The target is a DUF2188 domain-containing protein: MKHIVKYTESERGWGGEIWYRGFDSEEEARAAVHDTNKNLPKDHVPDYYIQAKYDGVKDKVPEGYKF

The starting nanobody, numbered sequentially along the chain, was: EVQLVESGGGLVQPGGSLRLSCAASGRPLSGYLMAWYRQAPGKGRELVAGIDIDGDTDYADSVKGRFTISRDNAKNTLYLQMNSLRPEDTAVYYCVADNVGVYFLGRRNADDFDYWGQGTLVTVSS

The two are predicted to dock like this:
């Protein structure tokens, strides 16, 4: 059982990519989310960014994909 | 899983005030990006105000200067103080939470929020 963080890489007009990381605890997973997101601009959406989101608990780390 | 229950809605005259509360359970609300959304009859859901885990806030232009979002982490409760209410503020107000934790001011779609309360009705009667 792993606590999953979902990462989204996005570039305006070019699509993006999803990937995942697994953590042993919810606390570690949420800290990783905060560390990734704390440097994002809060007043606009940048043309290029990586954003993280806590995605719950799963048996295995999901495979990523492009979109 | 965080669970959210709104209260404090009701009927109020224009120019009046209401304070909405959102009791969170299951998880500390301090770990979430929290927001209030509203939906007027026949309209889509509209972001009203948000507060992130760092305490930074943002407001819809239509409510700036009149509404204040706040939270009390010890009581695990989110608040919306609504002053100078207008008939156009009439809506069902929803408390929402998202696992992202940090706020994007320009791209906040309702679909981005994972957890929603049942809503509380605010009616501003002219």
């Amino acid at each position: 059982m792993k606590h999953i963080v979902k990462y989204t890489e996005s570039e305006r007009g070019w699509g993006g990519e999803i990937w995942y990381r697994g953590f042993d605890s919810e606390e570690e997973a949420r800290a990783a989310v905060h560390d990734t997101n704390k440097n994002l601009p809060k007043d606009h959406v940048p043309d290029y960014y990586i954003q993280a989101k806590y995605d719950g608990v799963k048996d295995k780390v999901p495979e990523g994909y492009k979109f | 899983e965080v669970q959210l229950v709104e209260s404090g809605g009701g009927l109020v005259q224009p120019g009046g005030s209401l304070r909405l509360s959102c009791a969170a359970s299951g998880r500390p609300l301090s770990g979430y990006l929290m927001a209030w959304y509203r939906q007027a009859p026949g309209k889509g859901r509209e972001l009203v105000a948000g507060i992130d885990i760092d305490g930074d806030t943002d407001y819809a232009d239509s409510v700036k200067g009149r509404f204040t979002i706040s939270r009390d982490n010890a009581k695990n409760t989110l608040y919306l103080q609504m002053n100078s209410l207008r008939p156009e503020d009439t809506a069902v107000y929803y408390c929402v939470a998202d696992n992202v934790g940090v706020y994007f001011l320009g791209r906040r779609n309702a679909d981005d929020f994972d957890y929603w309360g049942q809503g509380t009705l605010v009616t501003v009667s002219s």

All structures here were predicted, and every verdict on binding came from scoring those models, with nothing measured.

## Variant 1: Val102Asp

Val102Asp was predicted to weaken binding. In CDR3, Val102 had rested against the target's Asn37, and with aspartate the nanobody could not be placed reliably. Burying a carboxylate costs solvation energy, which may have made it a poor substitute for valine.

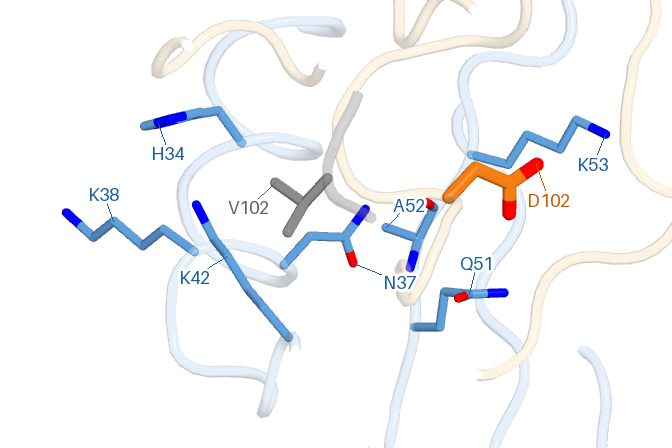
Val102Asp overlaid on the parent pose near target Asn37 and Lys38, with the old side chain gray, the new one orange and target residues blue. Only one of the repeated predictions is pictured each time, with dashes for its possible hydrogen bonds; the text goes by what most predictions agree on, which may be fewer bonds.

## Variant 2: Asp54Tyr

Asp54Tyr, in CDR2, was inferior by the score. The aspartate had hydrogen-bonded to target His34 and formed a salt bridge with target Lys42. The variant's pose was uncertain, but a bulky neutral ring plausibly could not reproduce those polar contacts.

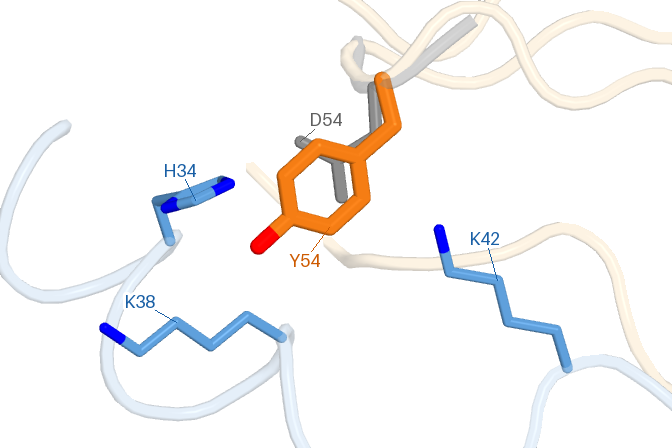
Asp54Tyr overlaid on the parent pose, with target His34, Lys38 and Lys42.

## Variant 3: Val100Ala

The CDR3 mutation Val100Ala was computed to be favorable and entered the parent sequence. Like valine, alanine made a backbone hydrogen bond to target Asn37 and touched target Lys53. Binder Leu105 gained contact with target Val45, while target Lys42 lost its salt bridge to binder Asp54 and its backbone hydrogen bond to Leu105. The smaller side chain may have let the loop settle better, though these mixed changes did not clearly explain the gain.

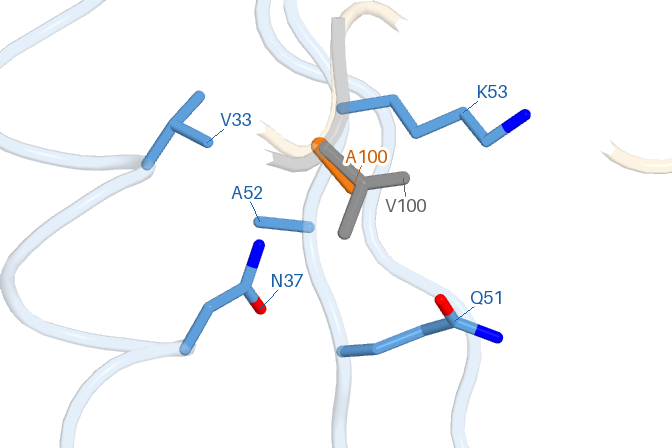
Val100Ala among target Val33, Asn37 and Lys53.

## Variant 4: Asp98Glu

With Asp98Glu, the nanobody was predicted to bind far worse. Asp98 in CDR3 had formed a salt bridge with target Lys53. Glutamate kept the charge yet gave no dependable pose, suggesting that the reach of the side chain mattered too.

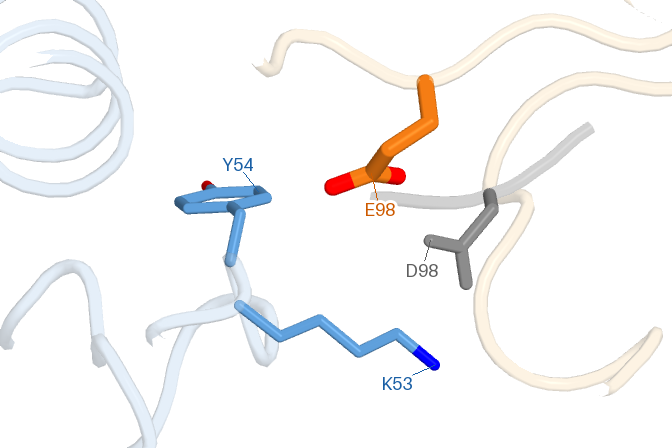
Asp98Glu beside target Lys53 and Tyr54.

## Variant 5: Ile53Ser/Ala100Asp

Ile53Ser/Ala100Asp was computed to be strongly unfavorable, and the binding mode became uncertain. Ile53 in CDR2 had leaned on target His34, and Ala100 had met target Asn37 and Lys53. Either the lost hydrophobic surface or a charge in a tight space could have been responsible.

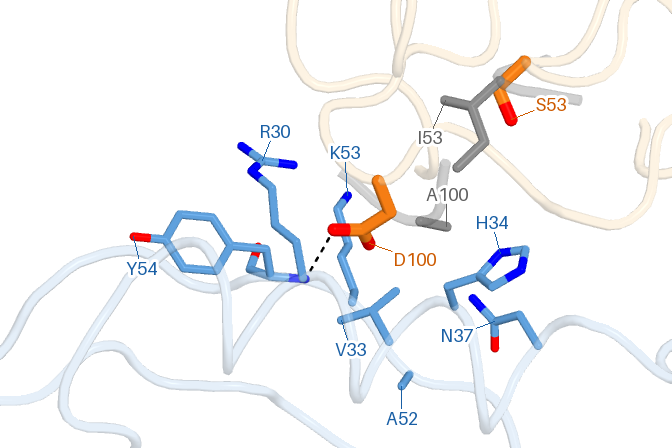
Ile53Ser/Ala100Asp with target His34, Asn37 and Lys53.

## Variant 6: Val102Asp

Val102Asp, now on the Ala100 background, was far inferior by the score. Replacing the valine that lay against target Asn37 again left no trustworthy pose. Seeing this in two backgrounds supported the inference that the spot did not suit an acid.

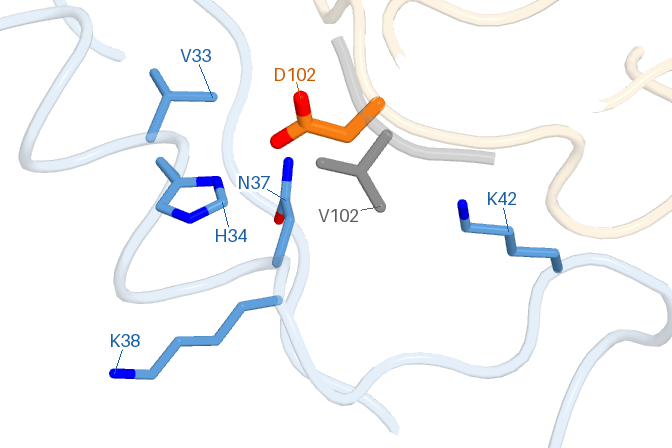
Val102Asp near target His34, Asn37 and Lys38.

## Variant 7: Asn99Met/Val102Arg

The CDR3 pair Asn99Met/Val102Arg was predicted to weaken binding greatly. Asn99 had hydrogen-bonded to target Arg30 and the backbone of target Tyr54, while Val102 had covered target Asn37. Methionine lacks the amide and arginine adds bulk and charge, but with both changed and no reliable model, neither could be singled out.

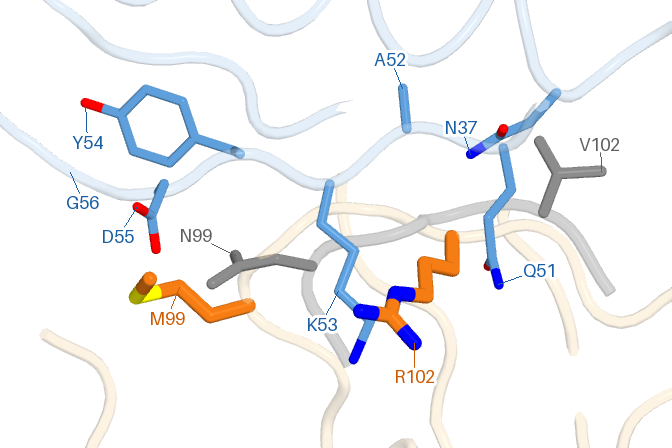
Asn99Met/Val102Arg overlaid on the parent pose, with target Asn37, Lys53 and Tyr54.

## Variant 8: Ala100Thr

Ala100Thr was computed to be unfavorable. Threonine preserved the backbone hydrogen bond to target Asn37 and the contact with target Lys53, but binder Asp112 lost its backbone hydrogen bond to that lysine. Threonine is beta-branched like valine, so its shape may have nudged the loop out of position.

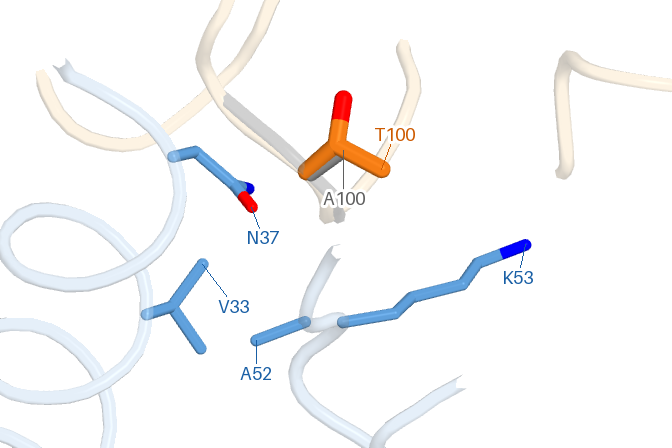
Ala100Thr among target Val33, Asn37 and Lys53.

## Variant 9: Gly31Tyr

Gly31Tyr, in CDR1, was predicted to strengthen binding greatly and joined Ala100 in the parent sequence. Glycine had offered only a backbone hydrogen bond to target Arg30. Tyrosine kept it and laid its side chain against target Glu26 and Arg30, probably covering surface that had gone unused.

Binder Tyr32 lost its hydrogen bond to target Arg30. In CDR3, however, Tyr103 gained a backbone hydrogen bond to target Lys42, and Phe104 and Leu105 reached target Asn37 and Tyr49, respectively.

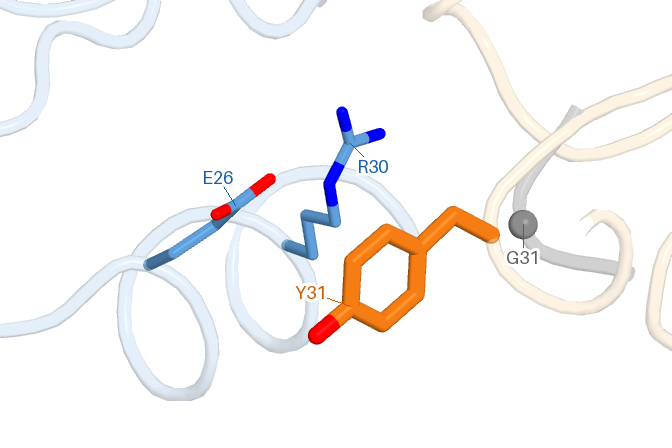
Gly31Tyr beside target Glu26 and Arg30.

## Variant 10: Tyr31Gln/Asp98Gln

By the score, Tyr31Gln/Asp98Gln was far inferior to the new parent sequence. It removed both the ring lying on target Glu26 and Arg30 and the charge paired with target Lys53, and no convincing pose emerged. Both losses could have contributed.

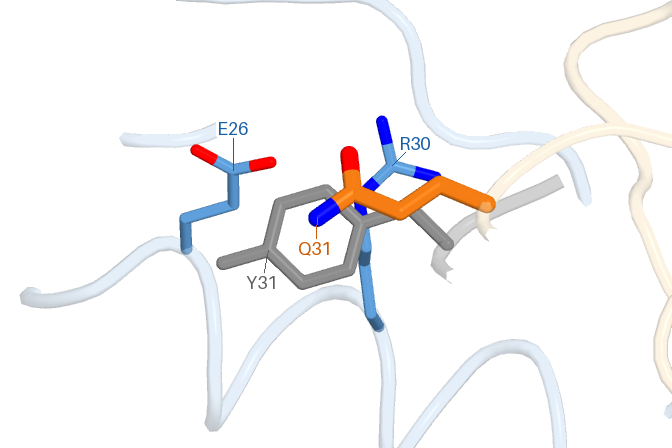
The Tyr31Gln mutation with target Glu26 and Arg30.

## Variant 11: Ala100Gln

The Ala100Gln variant was predicted to bind worse. Glutamine retained the backbone hydrogen bond to target Asn37 and touched target Lys53, which alanine did not in this parent. The contacts did not explain the decline, although it fit a preference for a small residue here.

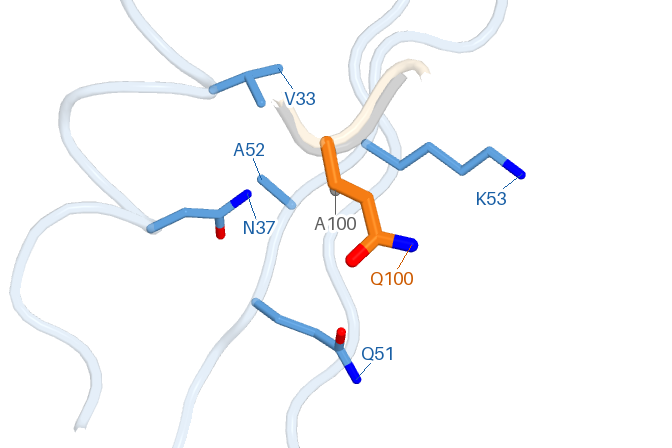
Ala100Gln among target Asn37, Gln51 and Lys53.

## Variant 12: Asp98Leu

Asp98Leu was computed to be highly unfavorable. Leucine still touched target Lys53 but could not form the salt bridge, probably the main cost. Binder Tyr103 traded its backbone hydrogen bond to target Lys42 for contact with target Leu40, and binder Asp54 and Phe104 lost their packing against target His34 and Asn37, respectively.

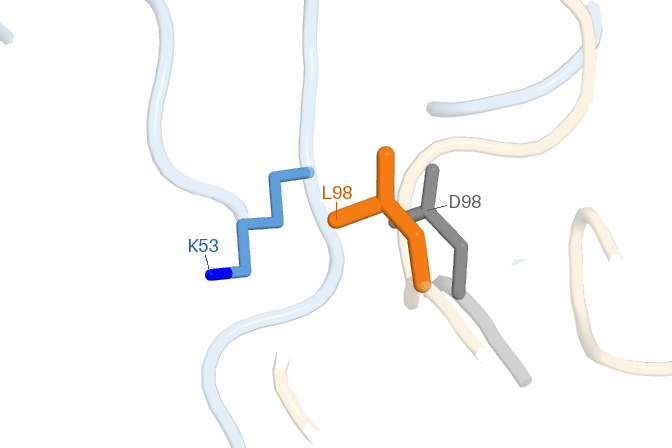
Asp98Leu next to target Lys53.

## Variant 13: Asp54Leu

Predicted binding weakened sharply with Asp54Leu. Aspartate had both touched and hydrogen-bonded to target His34, whereas leucine lay against target Lys38. Binder Tyr31 and Asn99 lost backbone hydrogen bonds to target Arg30 and Tyr54, although binder Tyr32 regained its bond to Arg30. Together with Asp54Tyr, this suggested that His34 preferred a compact polar partner here.

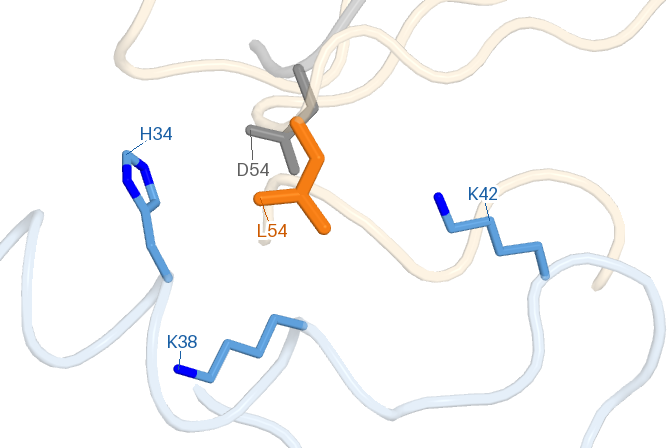
Asp54Leu with target His34, Lys38 and Lys42.

## Variant 14: Tyr31Asp

Tyr31Asp was inferior by the score. Aspartate kept the contacts with target Arg30 and even added a salt bridge, but it put a negative charge near target Glu26. Binder Arg27 also ended up close to Arg30. These repulsions and the loss of the ring likely outweighed the new ion pair.

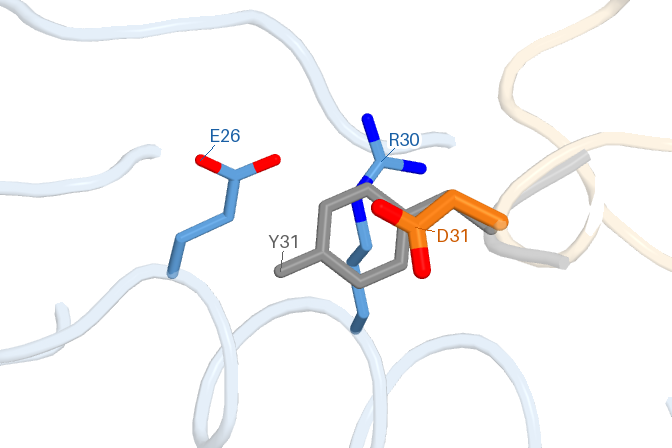
Tyr31Asp beside target Glu26 and Arg30.

## Variant 15: Tyr32Asp

Tyr32Asp, in CDR1, was predicted to bind much worse. Tyr32 had only grazed target Arg30, yet with aspartate the complex could not be modelled with confidence. That light contact hardly explained the drop, so the ring may also have supported the loop's shape.

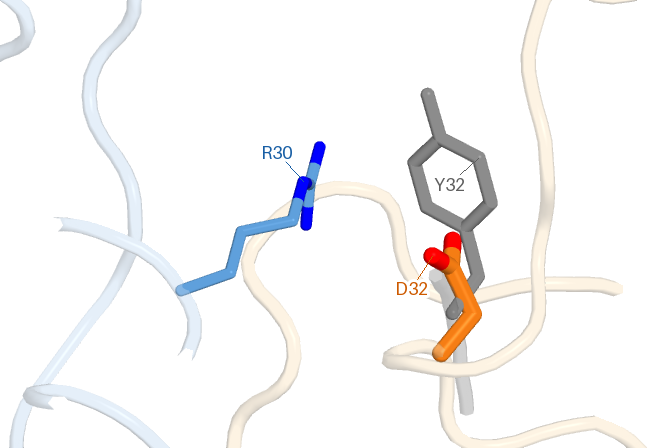
Tyr32Asp next to target Arg30.

## Variant 16: Asn99Trp/Phe104Trp

Asn99Trp/Phe104Trp was computed to be very unfavorable and gave no credible pose. Asn99 had engaged target Arg30, Lys53 and Tyr54, while Phe104 had nestled against target Asn37, Leu40 and Gln51. Either tryptophan might have crowded its site, and the loss of the Asn99 amide was another possible cost.

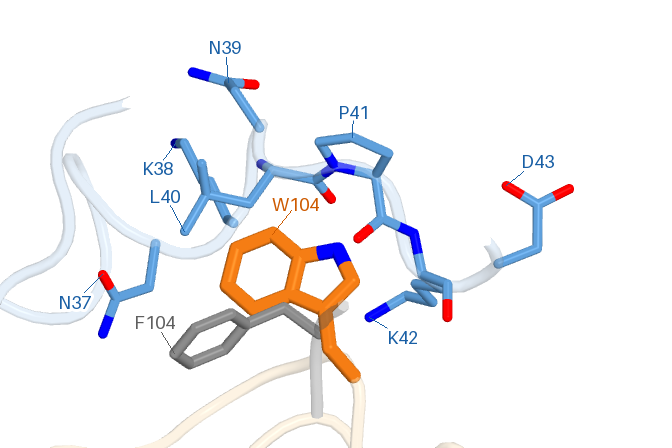
The Phe104Trp mutation overlaid on the parent pose, near target Asn37, Leu40 and Lys42.

## Variant 17: Tyr32Phe/Tyr103Trp

Tyr32Phe/Tyr103Trp was superior by the score and became the parent sequence. Phe32 sat against target Arg30, which tyrosine had only brushed. In CDR3, Trp103 made just marginal contact with target Lys42, where Tyr103 had formed a backbone hydrogen bond. Binder Asn99 lost its backbone-to-backbone bond with target Tyr54, and binder Arg107 came near the like-charged target Lys53. Closer packing at position 32 was a plausible benefit, but neither mutation was tested alone.

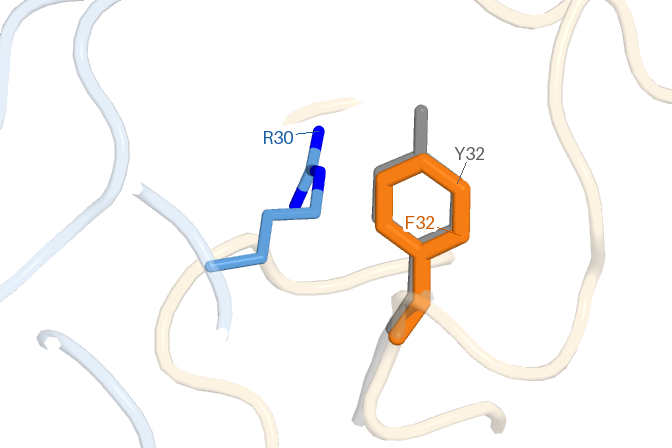
The Tyr32Phe mutation next to target Arg30.

## Variant 18: Phe104Gln

Phe104Gln left predicted binding essentially unchanged and was not carried forward. Glutamine maintained contact with target Asn37 and Leu40 and replaced the packing against target Gln51 with a hydrogen bond, which may have compensated for the lost ring.

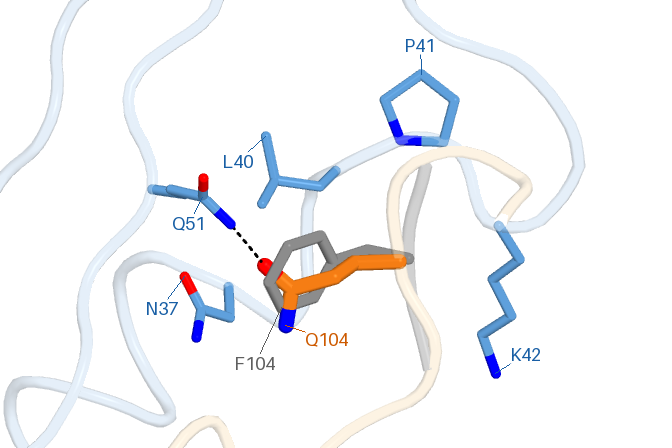
Phe104Gln among target Asn37, Leu40 and Gln51.

## What the predictions favor

The best design carried Gly31Tyr/Tyr32Phe/Val100Ala/Tyr103Trp. Its interface was modelled with confidence, and it was predicted to bind far better than the starting nanobody.

Its sequence was: EVQLVESGGGLVQPGGSLRLSCAASGRPLSYFLMAWYRQAPGKGRELVAGIDIDGDTDYADSVKGRFTISRDNAKNTLYLQMNSLRPEDTAVYYCVADNAGVWFLGRRNADDFDYWGQGTLVTVSS

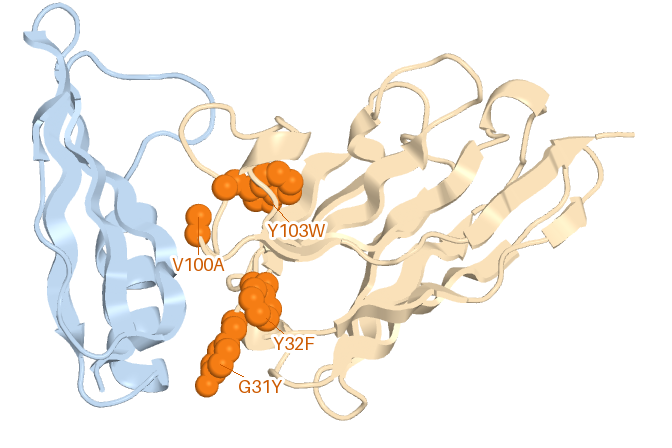
The final complex, with the target pale blue, the binder pale orange and side chains differing from the start as orange spheres.

Against the target's helix, the predictions favored aromatic rings in CDR1: Tyr31 across target Glu26 and Arg30, the one large gain, and Phe32 on Arg30. In CDR2 they favored Asp54 as a hydrogen-bond partner for target His34, with Ile53 packed alongside.

In CDR3, the preferred residues were a short acid at 98 for target Lys53, a small alanine at 100, and a compact nonpolar valine at 102 against target Asn37. Binder Asn99 linked target Arg30 and Tyr54 and looked worth keeping, though it was only changed in pairs. Position 104 accepted phenylalanine or glutamine.

The predictions argued against aspartate at binder positions 31, 32 and 102, larger residues at 100, leucine or tyrosine at 54, and lengthening or neutralizing Asp98.